# Fitting a minibinder to a TonB C-terminal domain

Strands, helices and loops meet on the surface of this target, a TonB C-terminal domain-containing protein from Nitrobacteraceae, and its oily side chains lie among charged ones. A binder has to cover nonpolar surface while finding partners for the polar groups it buries. The structures and binding effects described here are a model's informed guesses, and none has been measured.

Target: MLSAAPVRAEEFRAADQAPPSWGRFARLVKDRFEERVAADDAVANRFRAWVAGQSGKENGPPPSLVVRAWLNPDGTVEKVGFAALADAHATEDLRTILTRGNIGEAPPPDMLQPLNLRFSLNPGK

Starting binder, 67 residues: QSSGGLGHIEQAFSRLPNLSDEEVQAFANRLEKARKAGKRAEFEAAAKEALKKDPNAKQLIELYSFQ

Co-folded model of the target and the binder:
Amino acid sequence: MLSAAPVRAEEFRAADQAPPSWGRFARLVKDRFEERVAADDAVANRFRAWVAGQSGKENGPPPSLVVRAWLNPDGTVEKVGFAALADAHATEDLRTILTRGNIGEAPPPDMLQPLNLRFSLNPGK
Amino acid sequence: QSSGGLGHIEQAFSRLPNLSDEEVQAFANRLEKARKAGKRAEFEAAAKEALKKDPNAKQLIELYSFQ
């Protein structure tokens, strides 16, 4: 079979090549994740304390983290994928935080998943 | 209050079927470390390895590109 197309990243679309609805949804997911990390509950408080106390240290958070997020049609987060942090409790806490709750909107039905998000884990500002 | 939570975000819509979460983060760590140290040759070597494993890693590499 002769194809004019190279190995296609049909499983890939840059944000600037995506329908605006995909970008809007991604920003909504980002907002919800940030709200959950900032929430005043035991899990989120513990995670933020770990980031603040360990940033810049050899066992601290990486400067940035790639999170892969799968979203359900009902607006819940099916799962997230990211490499374990050096602290197992921080890893579990972050997984709990990011998979809890509803985004508040269904993902666009044609959106490629997972949504890949790069987060900067900011030490102390 | 401390601002030690999640920072800004960049996004891409891709599957990385040949990379595990650990591999994605390992390449990300190598790219970021090389970029911060100004070691372009090391950055390019890591990028090449990621692309060999998964051609879709192109956008992941872009997230960590030199600025």

Each variant is compared with the template, the best design so far. Edits always refer to the binder.

## 1. A12->S + S14->A

Problem: The starting binder has no reliable placement on the target, so neither A12 in its strand nor S14 in the following loop has a known partner. Does A12->S + S14->A hurt or help predicted binding?

Solution: It helps, and both edits enter the template. Each new residue rests against target F12 and hydrogen-bonds through its backbone to target N116. A strand pairing appears to have settled into place, though this variant cannot show which edit is responsible.

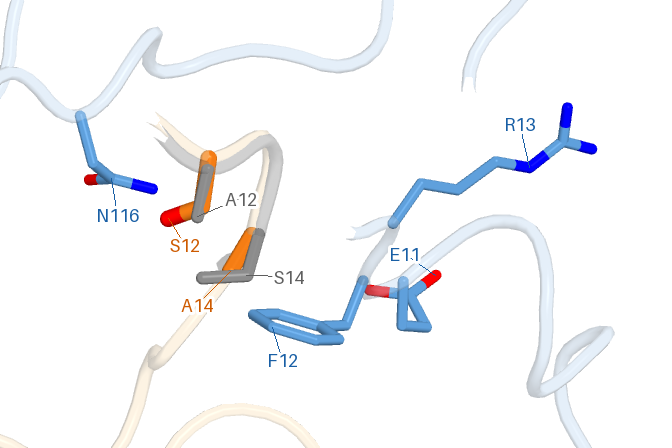
A12->S + S14->A near target E11, F12, R13 and N116, with old side chains gray, new ones orange and target residues blue. In every panel, a dashed line is a polar contact in that particular model; a bond that most other predictions lack is treated as absent in the text.

## 2. A14->F

Problem: Binder A14 lies against target F12 and makes a backbone hydrogen bond to target N116. Which direction does predicted binding move with A14->F?

Solution: Downward, so alanine stays. Phenylalanine keeps the hydrogen bond and leans on N116, but loses contact with F12. The ring is probably too bulky to sit where the methyl group does.

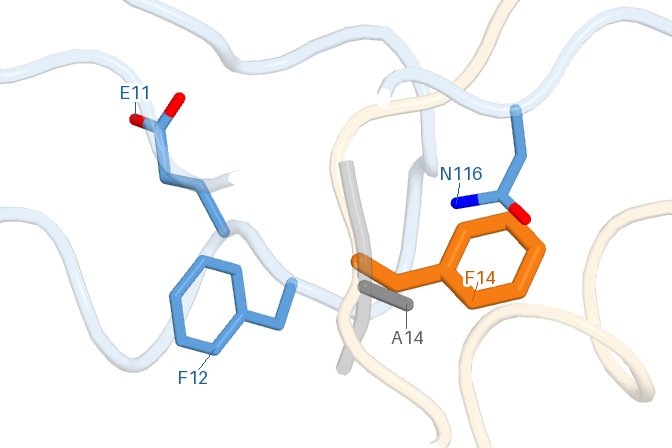
A14->F beside target E11, F12 and N116.

## 3. E10->D

Problem: In the binder's strand, E10 pairs backbone to backbone with target R118 and also lies against it. Could E10->D weaken the interaction?

Solution: Unlikely; the prediction is that it strengthens it, and D10 is carried forward. Aspartate keeps both contacts and adds a salt bridge with R118. The charge is unchanged, so the shorter side chain presumably holds its carboxylate in a better place to meet the arginine.

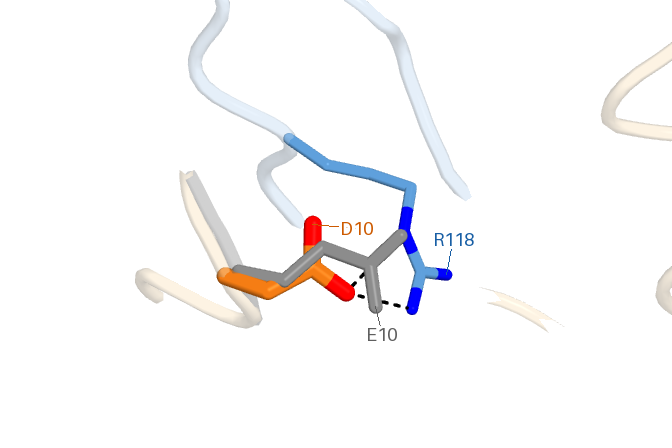
E10->D beside target R118.

## 4. Q59->G

Problem: Q59, in the binder's third helix, touches target F12 and A14. Judge the Q59->G variant: does predicted binding drop?

Solution: No, it climbs, and G59 joins the template. Glycine only grazes F12. Elsewhere, binder L6 and I9 gain contact with target E34 while G7 and H8 lose hydrogen bonds. Glycine usually destabilizes a helix, but removing the side chain may let this one settle more comfortably against the target's loop.

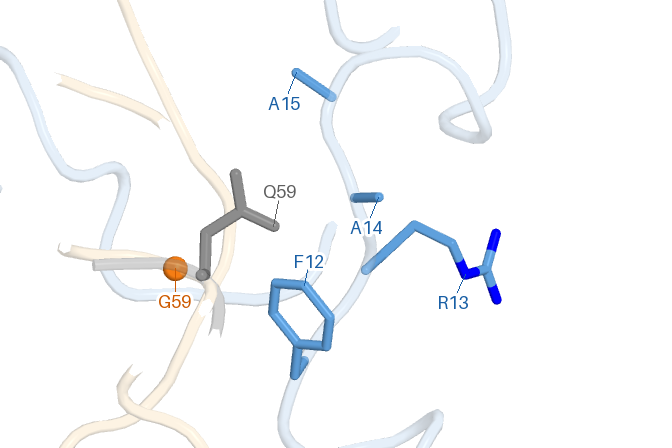
Q59->G near target F12, R13, A14 and A15.

## 5. Q25->R

Problem: From the binder's first helix, Q25 hydrogen-bonds to the backbone of target S64 and V66 and nestles against target L65 and A83. Is Q25->R a neutral change for binding?

Solution: No, it is predicted to be severely detrimental and is dropped. The model can no longer place the binder with confidence. Glutamine's amide can both donate and accept hydrogen bonds, which suits an exposed strand edge. Arginine's longer, charged side chain only donates, and probably cannot fit the same way.

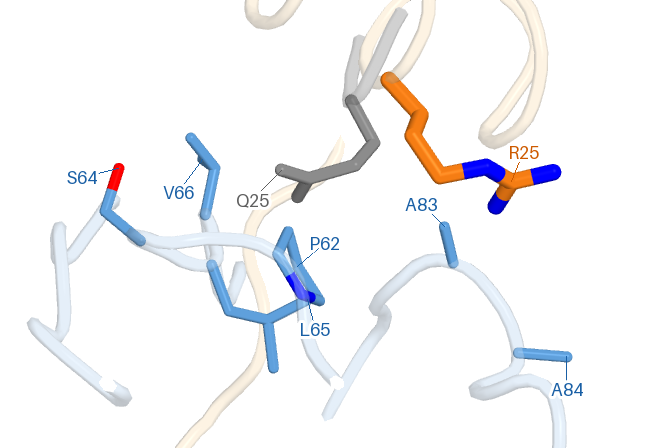
Q25->R overlaid on the template's pose, near target S64, L65, V66 and A83.

## 6. L6->H + D21->P

Problem: Binder L6, in a loop, touches target F33, E34, V37 and F119. D21, in the first helix, forms a salt bridge with target R68, lies against G81 and F82, and hydrogen-bonds to the F82 backbone. Does L6->H + D21->P hurt or help?

Solution: Neither; predicted binding is about the same, and the template stands. H6 finds no lasting partner and P21 touches only F82, while binder D10 gains a salt bridge with target K30. That gain may offset the losses, or the lost contacts may be worth less than they look.

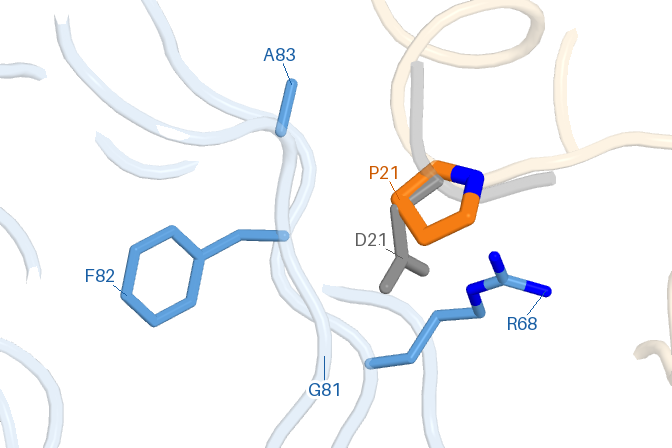
The D21->P edit near target R68, G81, F82 and A83.

## 7. Q25->D

Problem: Binder Q25 bonds to the target backbone at both S64 and V66. Which way does predicted binding move with Q25->D?

Solution: Downward, though less steeply than with arginine, and Q25 stays. Aspartate still touches target L65 and A83 and bonds to V66, but the bond to S64 is gone. It is shorter and only accepts hydrogen bonds, so both replacements suggest that this spot calls for glutamine's reach and two-way bonding.

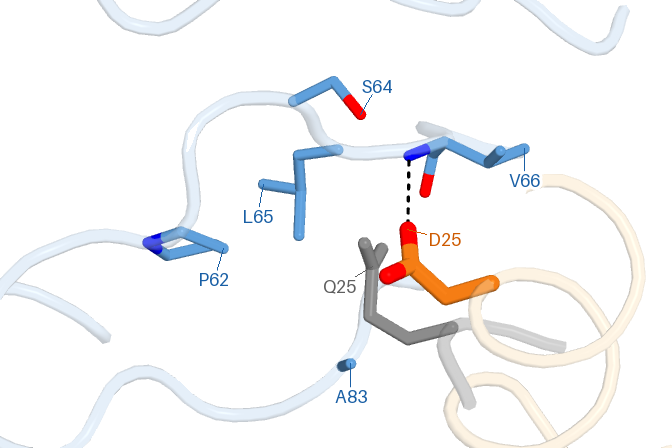
Q25->D near target S64, L65, V66 and A83.

## 8. F13->I

Problem: Binder loop residue F13 pairs its backbone with target R13 and sets its ring among target A18, W22, A26, M111, L112 and L115. Could F13->I weaken the interaction?

Solution: Yes, the model expects it to, so F13 remains. Isoleucine keeps the backbone bond and four of those neighbors but no longer reaches A18 or A26. The smaller, branched side chain probably leaves this hydrophobic pocket partly empty.

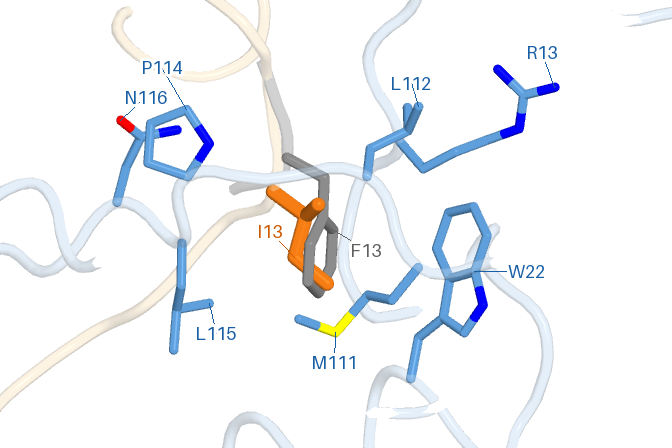
F13->I among target R13, W22, M111, L112 and L115.

## 9. S12->A

Problem: Binder S12 hydrogen-bonds to target N116 through both its backbone and its hydroxyl. Judge the S12->A variant: does predicted binding drop?

Solution: No, it holds about steady, and the template keeps serine. Alanine retains the backbone bonds, so the hydroxyl seems dispensable. This hints that S14->A mattered more in the first variant, although the template has changed since then.

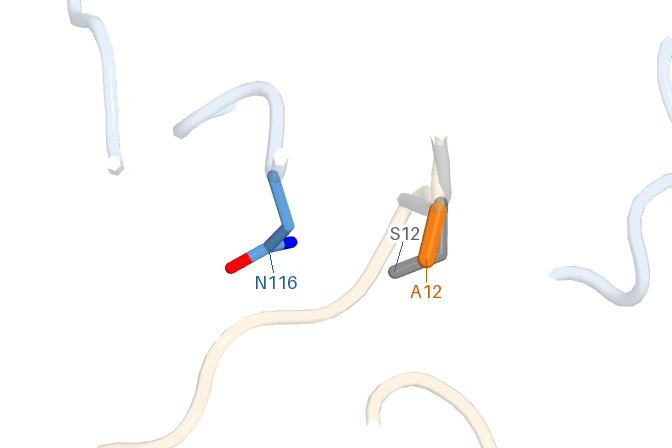
S12->A beside target N116.

## 10. L16->E

Problem: Binder L16 sits in a loop and reaches the target only through a backbone hydrogen bond to R68. Is L16->E neutral as far as binding goes?

Solution: No, the predicted harm is large, and the edit is discarded. The binder takes a different pose, in which E16 has no steady contact with the target. One lost backbone bond hardly explains this. Leucine may support the binder's own loop in a way that a charged residue cannot.

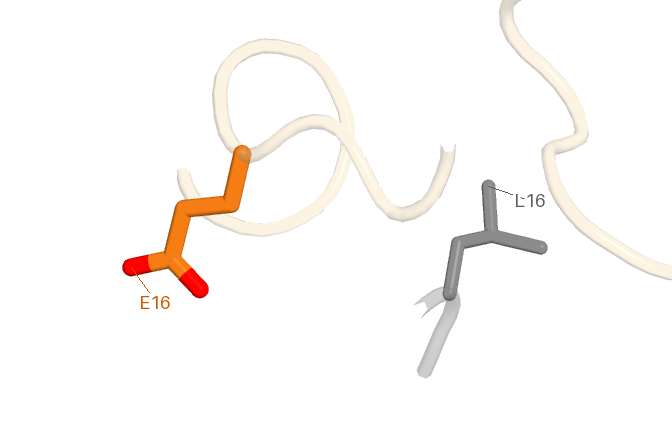
L16->E with the two binders superimposed and no target residue near enough to draw.

## 11. F13->I + A14->I

Problem: Binder F13 fills the pocket around target W22, and A14 lies against target F12 with its backbone bonded to N116. Does F13->I + A14->I hurt or help?

Solution: It hurts predicted binding badly, and neither edit is kept. I13 touches only target W22, M111 and L112 and loses the backbone bond to R13, while I14 presses on both F12 and N116. F13->I alone costs less on the same template, so bulk at position 14 seems to add to the damage, perhaps by displacing the loop.

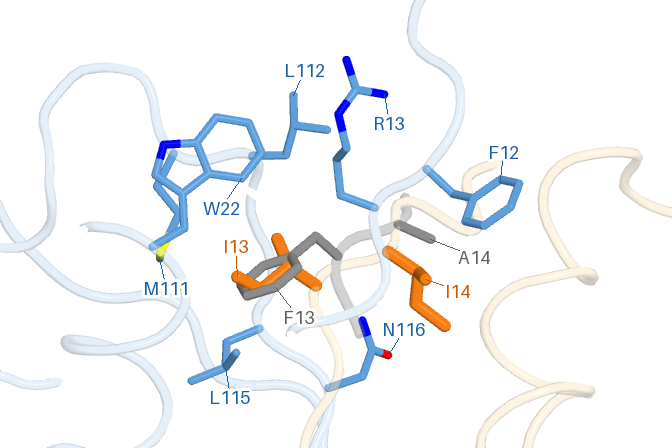
F13->I + A14->I near target F12, R13, W22, M111, L112 and N116.

## 12. F13->P

Problem: Binder F13 gives its ring to the pocket and its backbone to a hydrogen bond with target R13. Where does predicted binding go with F13->P?

Solution: Far downward, so the template is unchanged. The pose shifts and P13 has no lasting contact with the target. Proline is small, lacks a backbone NH and restricts the loop's shape, so it probably undermines both the packing and the pairing.

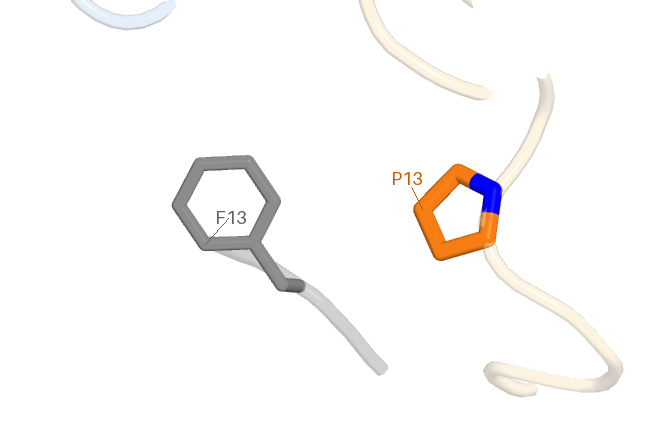
F13->P with the two binders superimposed and no target residue within drawing range.

## 13. V24->I

Problem: V24, in the binder's first helix, rests on target V66. Could V24->I weaken the interaction?

Solution: Unlikely; modelled binding improves, and I24 enters the template. Isoleucine keeps V66 and extends to target R68. Elsewhere, binder H8 gains a hydrogen bond to target R118, and L6 loses several contacts. The extra carbon plausibly fills a gap over the target's strand, where arginine's stem offers nonpolar surface.

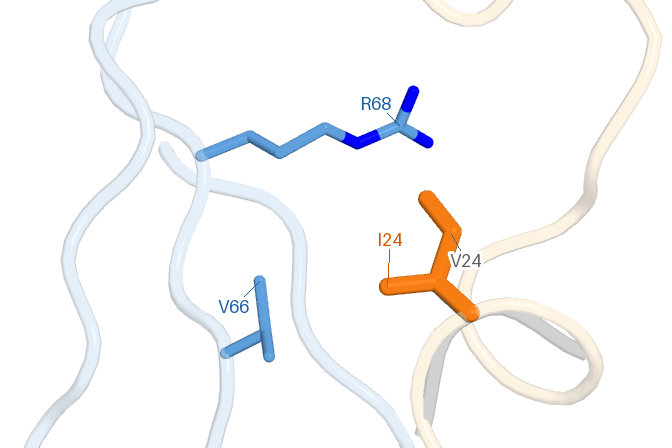
V24->I beside target V66 and R68.

## 14. F13->W + I24->A

Problem: Binder F13 occupies the pocket lined by target W22, and I24 spans target V66 and R68. Judge the F13->W + I24->A variant: does predicted binding drop?

Solution: Yes, it drops, and both edits are set aside. Tryptophan stays in the pocket, gaining target A15 and G23 but losing A26. A24 leaves V66 and only brushes R68, which picks up bonds from the binder's backbone. Lost packing at position 24 would fit the previous result, but tryptophan is not tested alone and may share the blame.

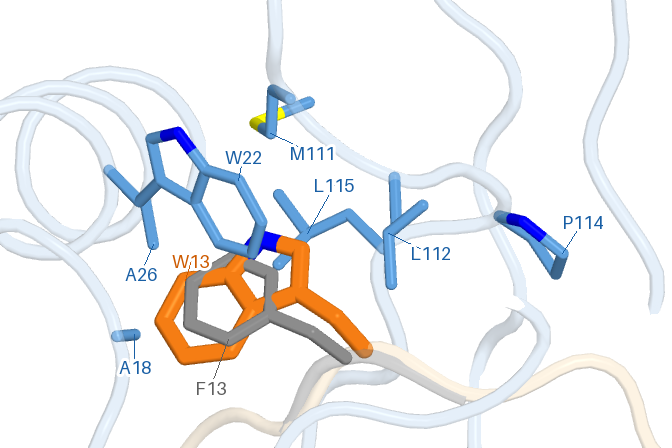
The F13->W edit among target A18, W22, A26, M111, L112 and L115.

## 15. G59->M

Problem: Binder G59 makes only glancing contact with target F12. Is G59->M a neutral change?

Solution: No, it is strongly detrimental in the prediction, and glycine stays. Methionine presses on target F12 and N116, while binder N56 loses F12, F13 loses target L112, and H8 loses its bond to target R118. With glutamine also faring worse than glycine, a long side chain here probably wedges neighboring contacts apart.

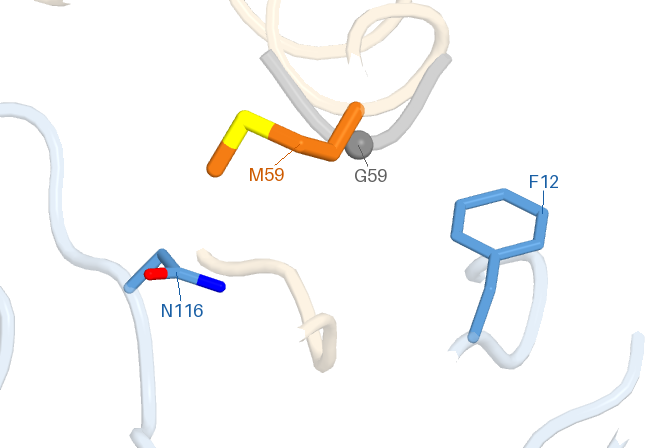
G59->M beside target F12 and N116.

## 16. G5->S

Problem: G5, in the loop near the binder's N-terminus, has no steady partner on the target. Does G5->S hurt or help?

Solution: Neither; computed binding barely moves, and the edit is not adopted. Serine also stays clear of the target, which probably explains the indifference. A new contact between binder L63 and target R118 brings no evident gain.

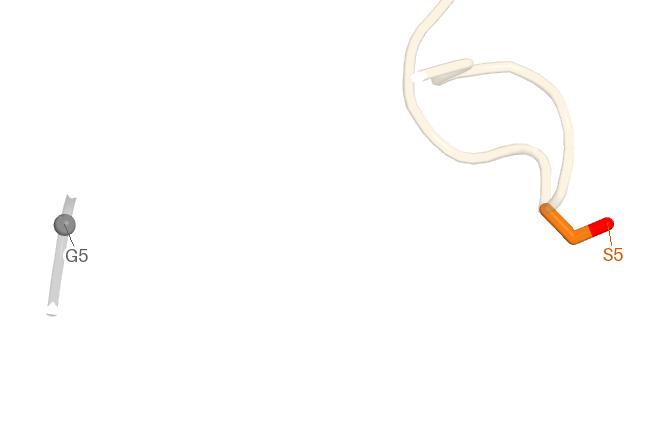
G5->S with the two binders superimposed and no target residue close enough to show.

## What the target wants

The best design is variant 13, which carries E10->D + A12->S + S14->A + V24->I + Q59->G. Its predicted binding is far better than that of the starting binder, and its interface is modelled with confidence.

Final binder: QSSGGLGHIDQSFARLPNLSDEEIQAFANRLEKARKAGKRAEFEAAAKEALKKDPNAKGLIELYSFQ

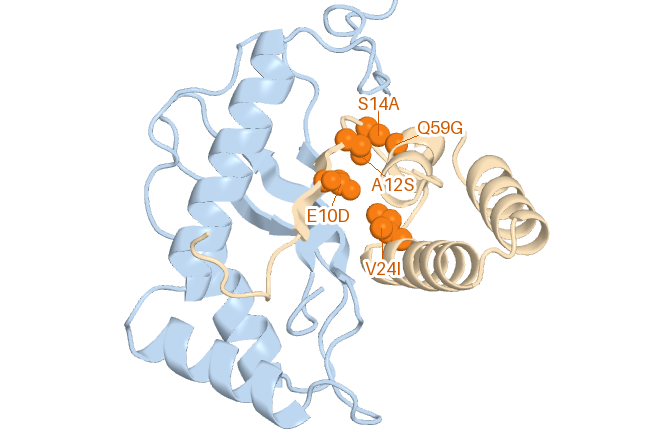
The whole final complex, with the target pale blue, the binder pale orange and the side chains that differ from the start as orange spheres.

The predictions favor a binder strand that pairs with the target backbone at N116 and R118. Aspartate at binder position 10 adds a salt bridge to R118, while position 12 takes serine or alanine about equally well. Just beyond the strand, phenylalanine is the best residue tried at position 13, filling the pocket formed by target W22, M111, L112 and L115.

On the binder's first helix, the model prefers isoleucine at 24, over target V66 and R68, and glutamine at 25, bonded to the backbone of target S64 and V66. Around target F12 it prefers very small residues: alanine at binder position 14 and glycine at 59.

The predictions argue against bulk at binder positions 14 and 59, isoleucine or proline at 13, arginine or aspartate at 25, and glutamate in place of L16. Added contacts appear to help only where the target has room for them.